The nanobody covers a mostly β-stranded surface of a DUF6314 domain-containing protein from Nocardioidaceae. The site includes an exposed stretch of strand backbone, several hydrophobic and charged side chains, and the bordering loops. The structures and outcomes described here are a model's predictions, plausible but untested by experiment.

Target: MGTEPLPTDLLGTWTLTRVVDDHLTGERRDVVGVTTLAVESPDRVRWSEEGTMTWAGRSVPVSRTLYVERAGETWEVTFSDGRPFHPWSVGHRVGHPCGADHYDGLIEVGPEGWSVEWRATGPEKDYVMTTVHSDRRAARRSSD

Starting nanobody: EVQLVESGGGLVQAGGSLRLSCVASGITNGLKSMAWYRQPPGNERDWVATIARDKTDYADSVKGRFTVSRDNAKNTLYLQMNSLEPEDTATYYCWDINWFIWGQGTLVTVSS

Predicted complex (target, then binder):
């Protein structure tokens, strides 16, 4: 048992703000949108993001879906098809190797919200992505 | 893991055509916002084209010659390149804007 926040402690709808500093293209990209964490089953929380990314005078819609699934005594972040991505491990850096690339993530939780930092390095990528989830709204009723 | 794999690059004569493919794996809700970039030898990675929902957009240097499209059933993004010029020589990368994932690249060489 720990005092580490679980994905079920963060249920609801959050304002999403994200900055991507891309060192290969030299571009900064910004996302504004909404993150929703909702229970799909006792062992599965759906992590949905929707928003708009802007950069260099362009604006495009973006979205993605992750899941946080309980595996025994731990939780694991998975892609929408169930393949593992990384552990849910608040306050501890986690790695995700992918071919010659490496992704290094950090989830932090505080009284006003939570944040995720990803650093990606590899032969063809070099960026830092910082996402802040704030202004929590309670989860809607189970009609989700 | 989510991966993007580009293919279709190669050596082509000026005026020729190539079709690049980018196959996505690990994405189960279809391709949404995607882009192509290219990196000429010794230069920065430049934006080429974007496809988002029903909208496409192109860099001025390729407008009218290149067409981006996708086949969501195959999780594949395409770039049709016509009327190729030596200045189009570059490594071409696909980019998933939603996941911020880049492919490994495919080299296109256009000889005069």

Numbering is sequential along each chain and follows no antibody scheme. All mutations are in the binder, and the starting design is the first lead.

## Mutant 1

N29->D + N98->G scores below the current lead. In CDR3, N98 rests against target S63 and hydrogen-bonds to its backbone, while N29 in CDR1 has no stable contact. The mutant cannot be placed reliably. Losing the side chain at 98 may be responsible, but the mutations are not separated.

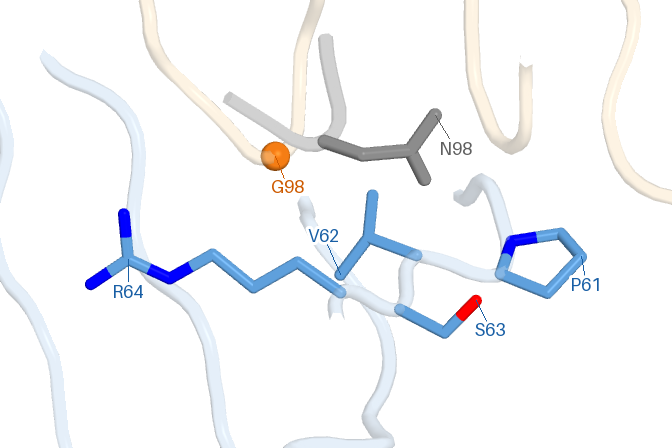
N98->G near target P61, V62, S63 and R64, with the old side chain gray, the new orange and the target blue. Only one of the repeated predictions is pictured each time, with dashes for its possible hydrogen bonds; the text goes by what most predictions agree on, which may be fewer bonds.

## Mutant 2

With T50->S, predicted affinity decreases sharply. T50 in CDR2 only grazes target V60, yet removing one methyl group leaves the binding mode uncertain. So slight a contact does not explain the loss.

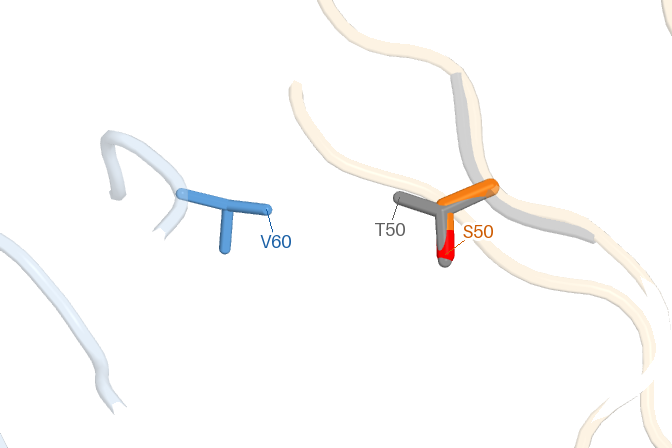
T50->S near target V60, overlaid on the lead's pose.

## Mutant 3

R53->V + N98->Q + I101->P is far inferior by the score. In the lead, R53 in CDR2 leans on target P61, N98 bonds to target S63, and I101 in CDR3 brushes target K125. No dependable complex emerges. Glutamine may overreach the backbone, or proline may distort the loop.

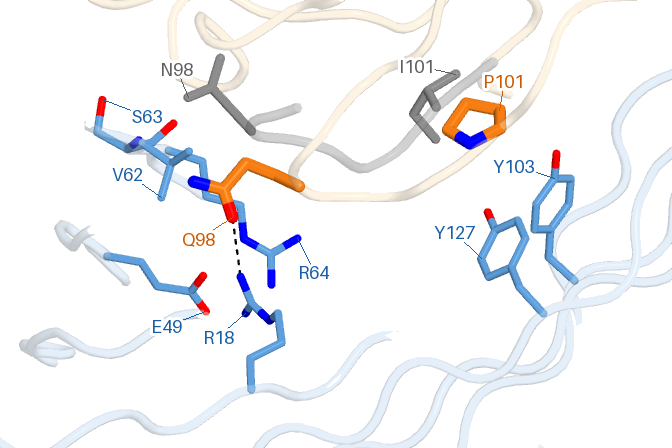
N98->Q + I101->P near target V62, S63, R64 and Y127.

## Mutant 4

G26->S + N98->D comes out ahead in the prediction and becomes the lead. Aspartate, nearly the same shape as asparagine, keeps the contact and backbone hydrogen bond with target S63. In CDR1, G26 skims target S80, D81 and R83, whereas S26 skims only R83. Neighboring binder I27 now settles against target F79, D81 and R83. Either mutation could account for the gain.

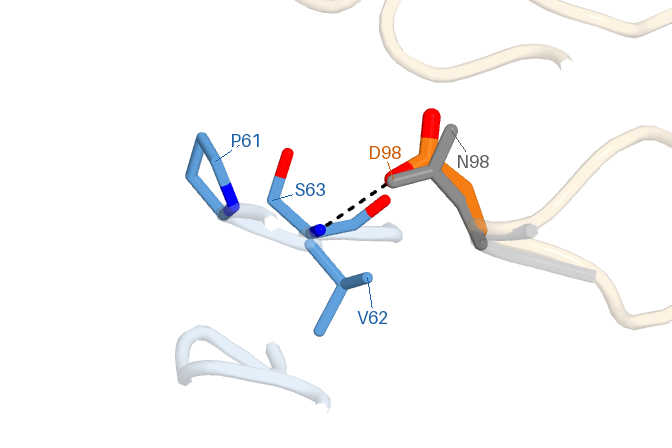
N98->D beside target P61, V62 and S63.

## Mutant 5

N29->F increases predicted affinity and is carried forward. Position 29 trades a hydrogen bond to target S80, present in the current lead, for contact with target F79. Binder T28 gains target D81, while binder V2 leaves F79 and binder I27 leaves both. Pairing two aromatic rings plausibly repays these losses.

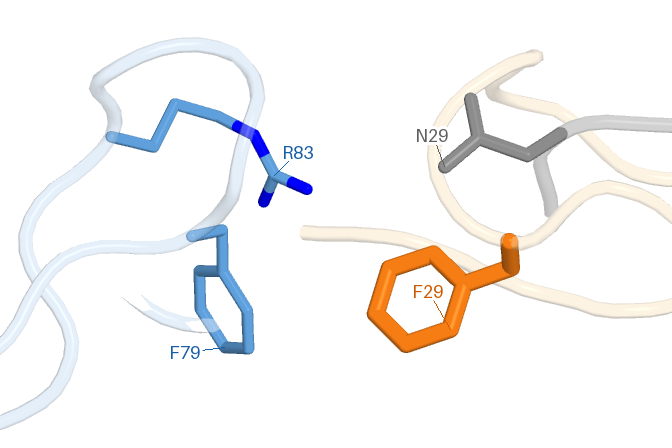
N29->F near target F79 and R83, with the old binder overlaid on the new pose.

## Mutant 6

S33->R + K55->S + D98->Y falls far behind in the prediction. S33 in CDR1 and D98 hydrogen-bond to the target backbone at P61 and S63 respectively, while K55 in CDR2 has no lasting contact. The mutant's position is unresolved, perhaps because two short side chains close to the strand become bulky.

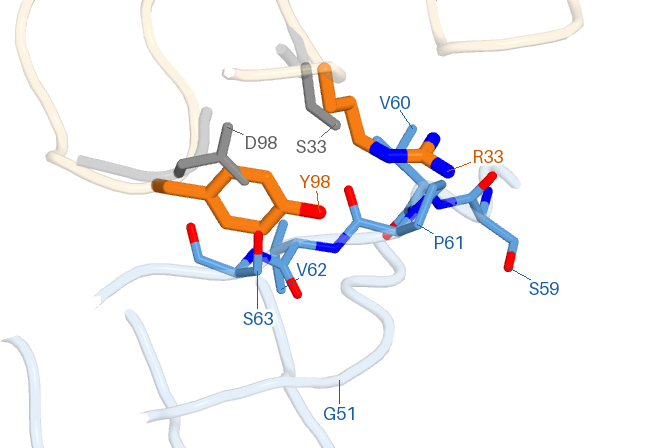
S33->R + D98->Y along target S59 to S63, overlaid on the lead's pose.

## Mutant 7

I97->V + W99->Y scores below the current lead. Shortening CDR3 residue 97 loses its hydrophobic contacts with target M53 and V60, and the binder shifts. Where W99 lies against target R64, L66 and F79, Y99 meets target V20, R29 and M53 and hydrogen-bonds to D22. Binder F100 loses D22, and binder T28 and F29 lose their contacts. Isoleucine may help hold the loop in register.

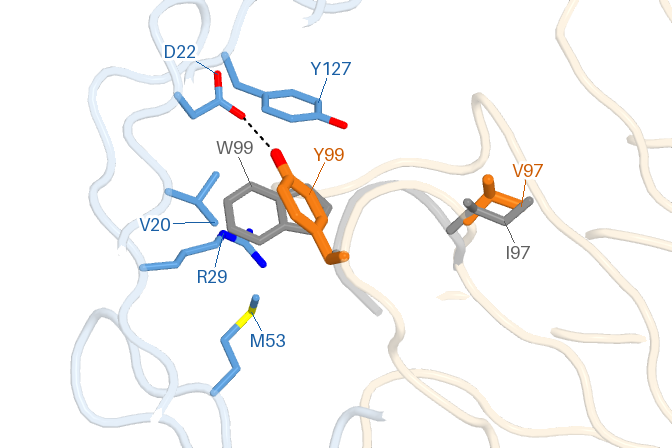
I97->V + W99->Y near target V20, D22, R29 and M53, with the old binder overlaid on the new pose.

## Mutant 8

T28->N + W95->E + W99->Y is superior by the score and takes over as lead. In CDR3, W95 lies against target R29 and W55, whereas E95 forms a salt bridge with R29. Y99 keeps target R64 and F79, gives up L66, and hydrogen-bonds to the T65 backbone. N28 drops the contact with target D81.

Elsewhere, binder S33 gains target V60, and framework R45 meets target L24, adding a bond between their backbones. Binder F29, K32 and R53 lose their contacts with target F79, S63 and P61 respectively. The new polar pairings may drive the gain, though no mutation is isolated. Tyrosine behaves differently here than in mutant 7, so its context appears to matter.

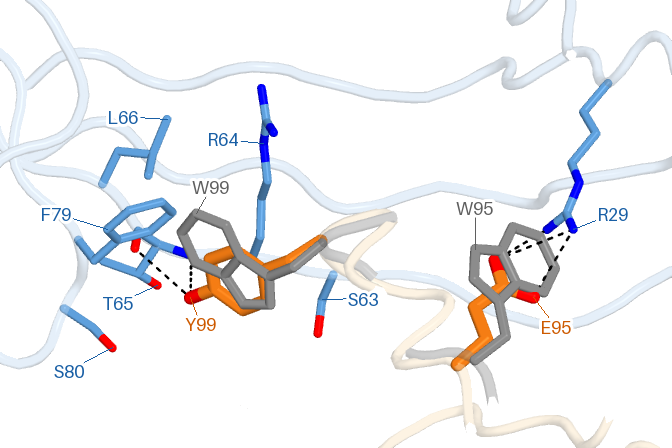
W95->E + W99->Y near target R29, R64, T65, L66 and F79.

## Mutant 9

For E95->W + F100->G, predicted affinity decreases steeply. W95 touches target R29 but cannot form the salt bridge. F100 in CDR3 nests among target V20, D22, R29, Y127 and M129, whereas glycine retains only a faint touch on Y127. The binder moves, binder S33 leaves target V60, and framework Y37 loses its bond to target R29. Earlier leads tolerate W95, which suggests that the missing ring matters, although the effects are mixed.

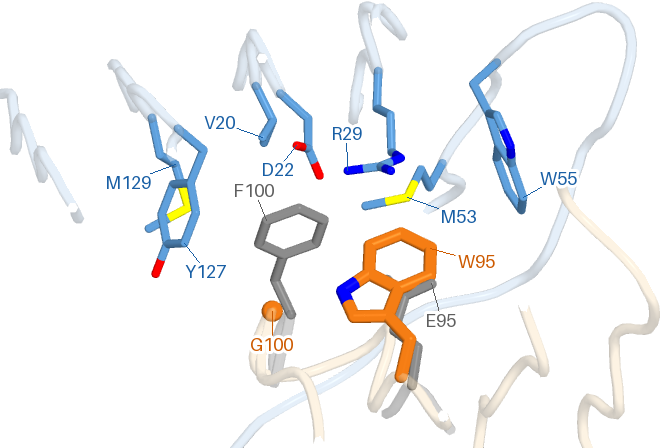
E95->W + F100->G among target V20, D22, R29, Y127 and M129.

## Mutant 10

D98->F scores far below the current lead, with no trustworthy placement. Phenylalanine cannot make a side-chain hydrogen bond to the backbone of target S63 and is probably too bulky there. This single change points to a need for a short polar residue.

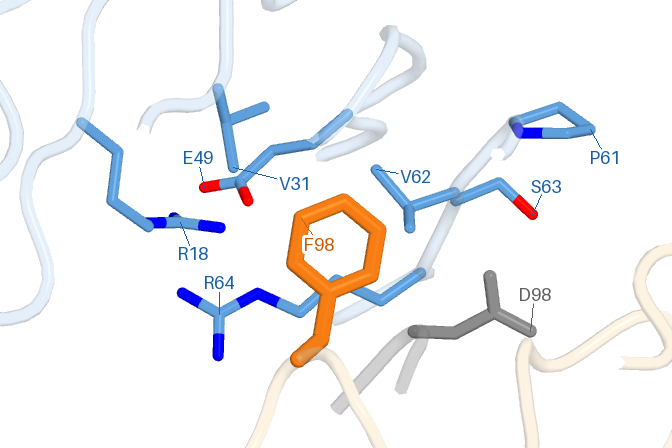
D98->F near target P61, V62, S63 and R64.

## Mutant 11

D98->L + F100->P comes out far behind in the prediction. Leucine lacks the polar group that bonds to target S63, and proline removes the ring lying against target V20, Y127 and M129. Either could explain why the model finds no settled complex.

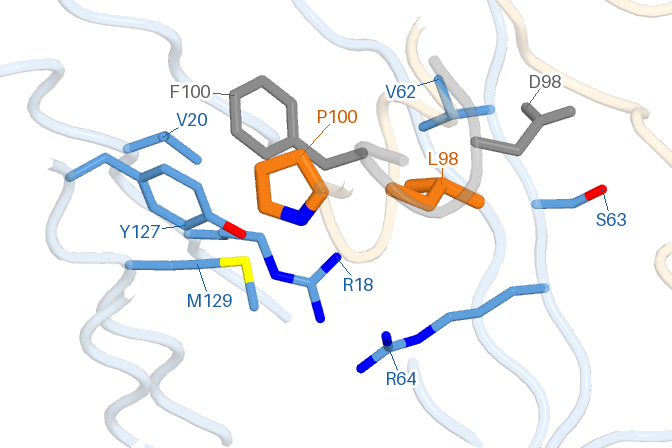
D98->L + F100->P near target V20, S63, Y127 and M129.

## Mutant 12

Y99->V is inferior by the score. Valine still touches target R64 but loses F79 and the T65 backbone bond. Framework contacts also suffer: binder Y37 no longer rests on target E27, and binder R45 loses its backbone bond to target L24 and its salt bridge with E124. Valine seems too short to span this site.

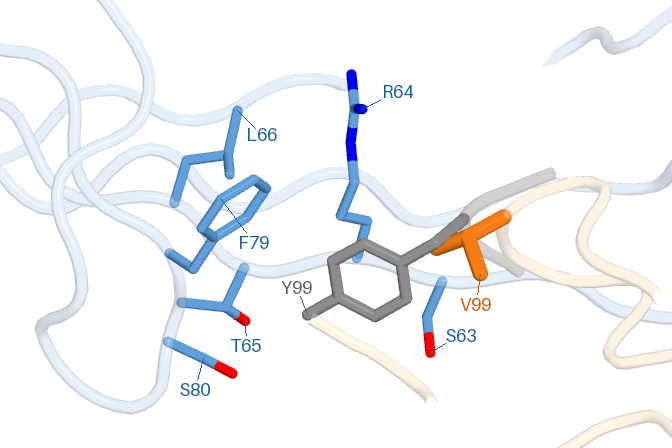
Y99->V beside target R64, T65 and F79.

## Mutant 13

S33->R alone decreases predicted affinity greatly. Serine fits against target V60 and bonds to the P61 backbone, while the arginine mutant cannot be positioned with confidence. A long charged chain probably has no room here, which may also contribute to the result of mutant 6.

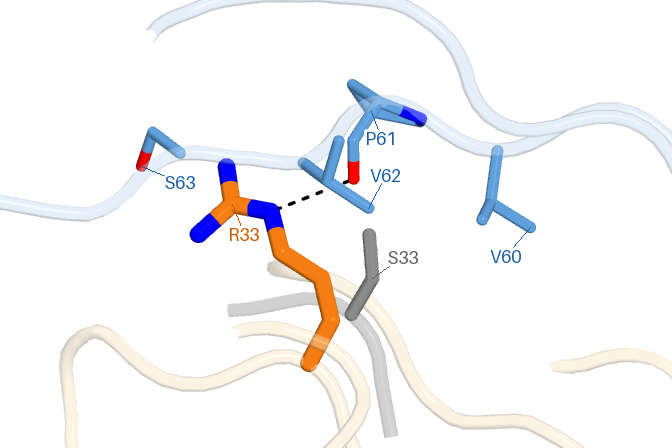
S33->R beside target V60, P61, V62 and S63.

## Mutant 14

S33->F + I97->L lands far below the current lead in the prediction, with an uncertain binding mode. Both original residues touch target V60, and I97 also reaches M53. Phenylalanine adds bulk and removes the hydroxyl that bonds to target P61, while leucine moves a branch point. Their shares of the loss are unknown.

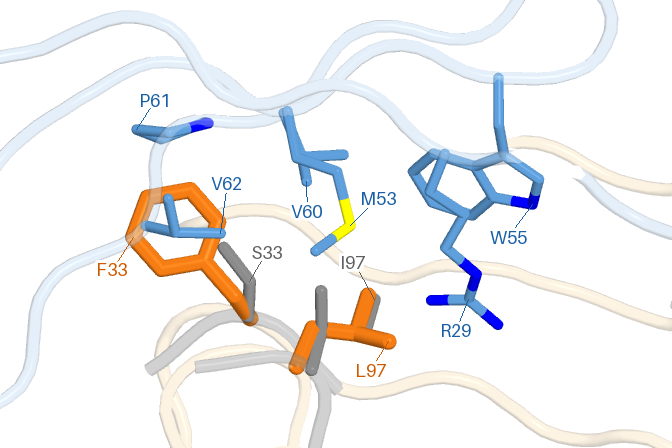
S33->F + I97->L near target M53, V60 and P61, overlaid on the lead's pose.

## Mutant 15

S33->L + F100->M + I101->M is much inferior by the score, and no reliable arrangement appears. Leucine cannot reproduce serine's bond to target P61, and flexible methionine may fit the target patch around Y127 less well than a ring. I101 only brushes target F79 in the lead. No single cause is established.

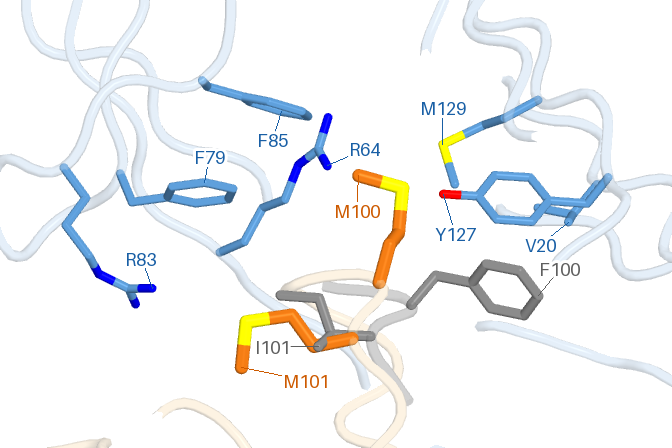
F100->M + I101->M near target V20, F79, Y127 and M129, overlaid on the lead's pose.

## Mutant 16

A52->I + D98->L + Y99->I scores far below the current lead. A52 in CDR2 sits against target V60 and P61, where isoleucine may crowd the strand. The other mutations remove the groups that bond to target S63 and T65. The model cannot settle on a placement, and any of the three may contribute.

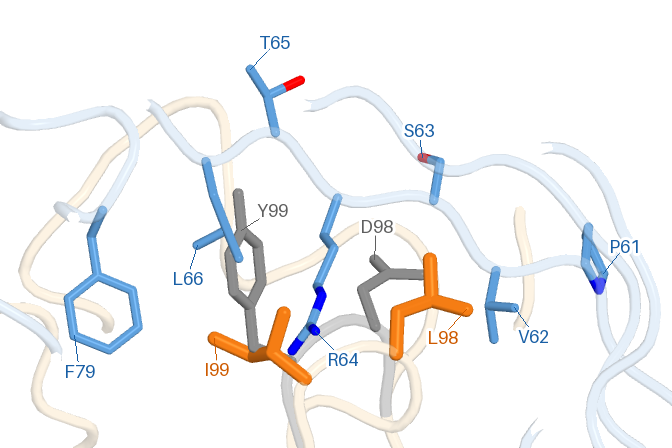
D98->L + Y99->I near target S63, R64, T65 and F79, overlaid on the lead's pose.

## The resulting design

Mutant 8 is the best overall, carrying G26->S + T28->N + N29->F + W95->E + N98->D + W99->Y. It scores far above the start, and its interface is predicted with confidence.

Final nanobody: EVQLVESGGGLVQAGGSLRLSCVASSINFGLKSMAWYRQPPGNERDWVATIARDKTDYADSVKGRFTVSRDNAKNTLYLQMNSLEPEDTATYYCEDIDYFIWGQGTLVTVSS

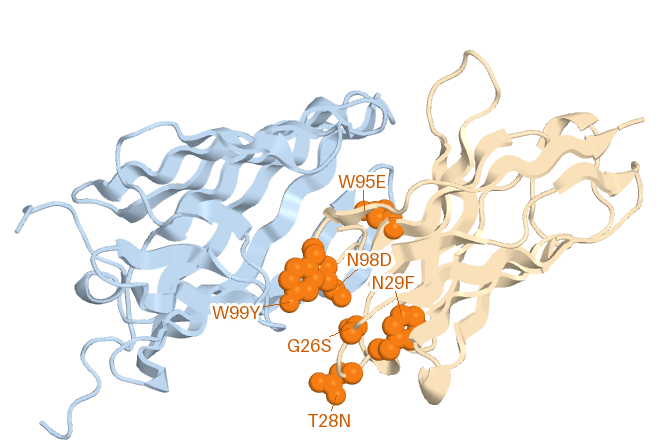
The final complex, with the target pale blue, the binder pale orange and side chains that differ from the start as orange spheres.

## What this target wants

Along the target strand from V60 to T65, the predictions favor short polar binder residues that bond to its backbone: serine at 33 and aspartate or asparagine at 98. Beside them, A52 and I97 provide compact hydrophobic contacts.

Two aromatic residues appear to anchor CDR3: tyrosine or tryptophan at 99 against target R64 and F79, and phenylalanine at 100 against target V20, Y127 and M129. Glutamate at 95 complements target R29, though its benefit is seen only in combination.

Framework residues, never varied here, complete the interface. Binder Y37 bonds to target E27, R29 and W55, binder R45 and Y93 engage target E124, and binder W47 lies against target R58.

The predictions argue against bulk at 33 or 98, shrinking the rings at 99 or 100, and replacing T50 with serine.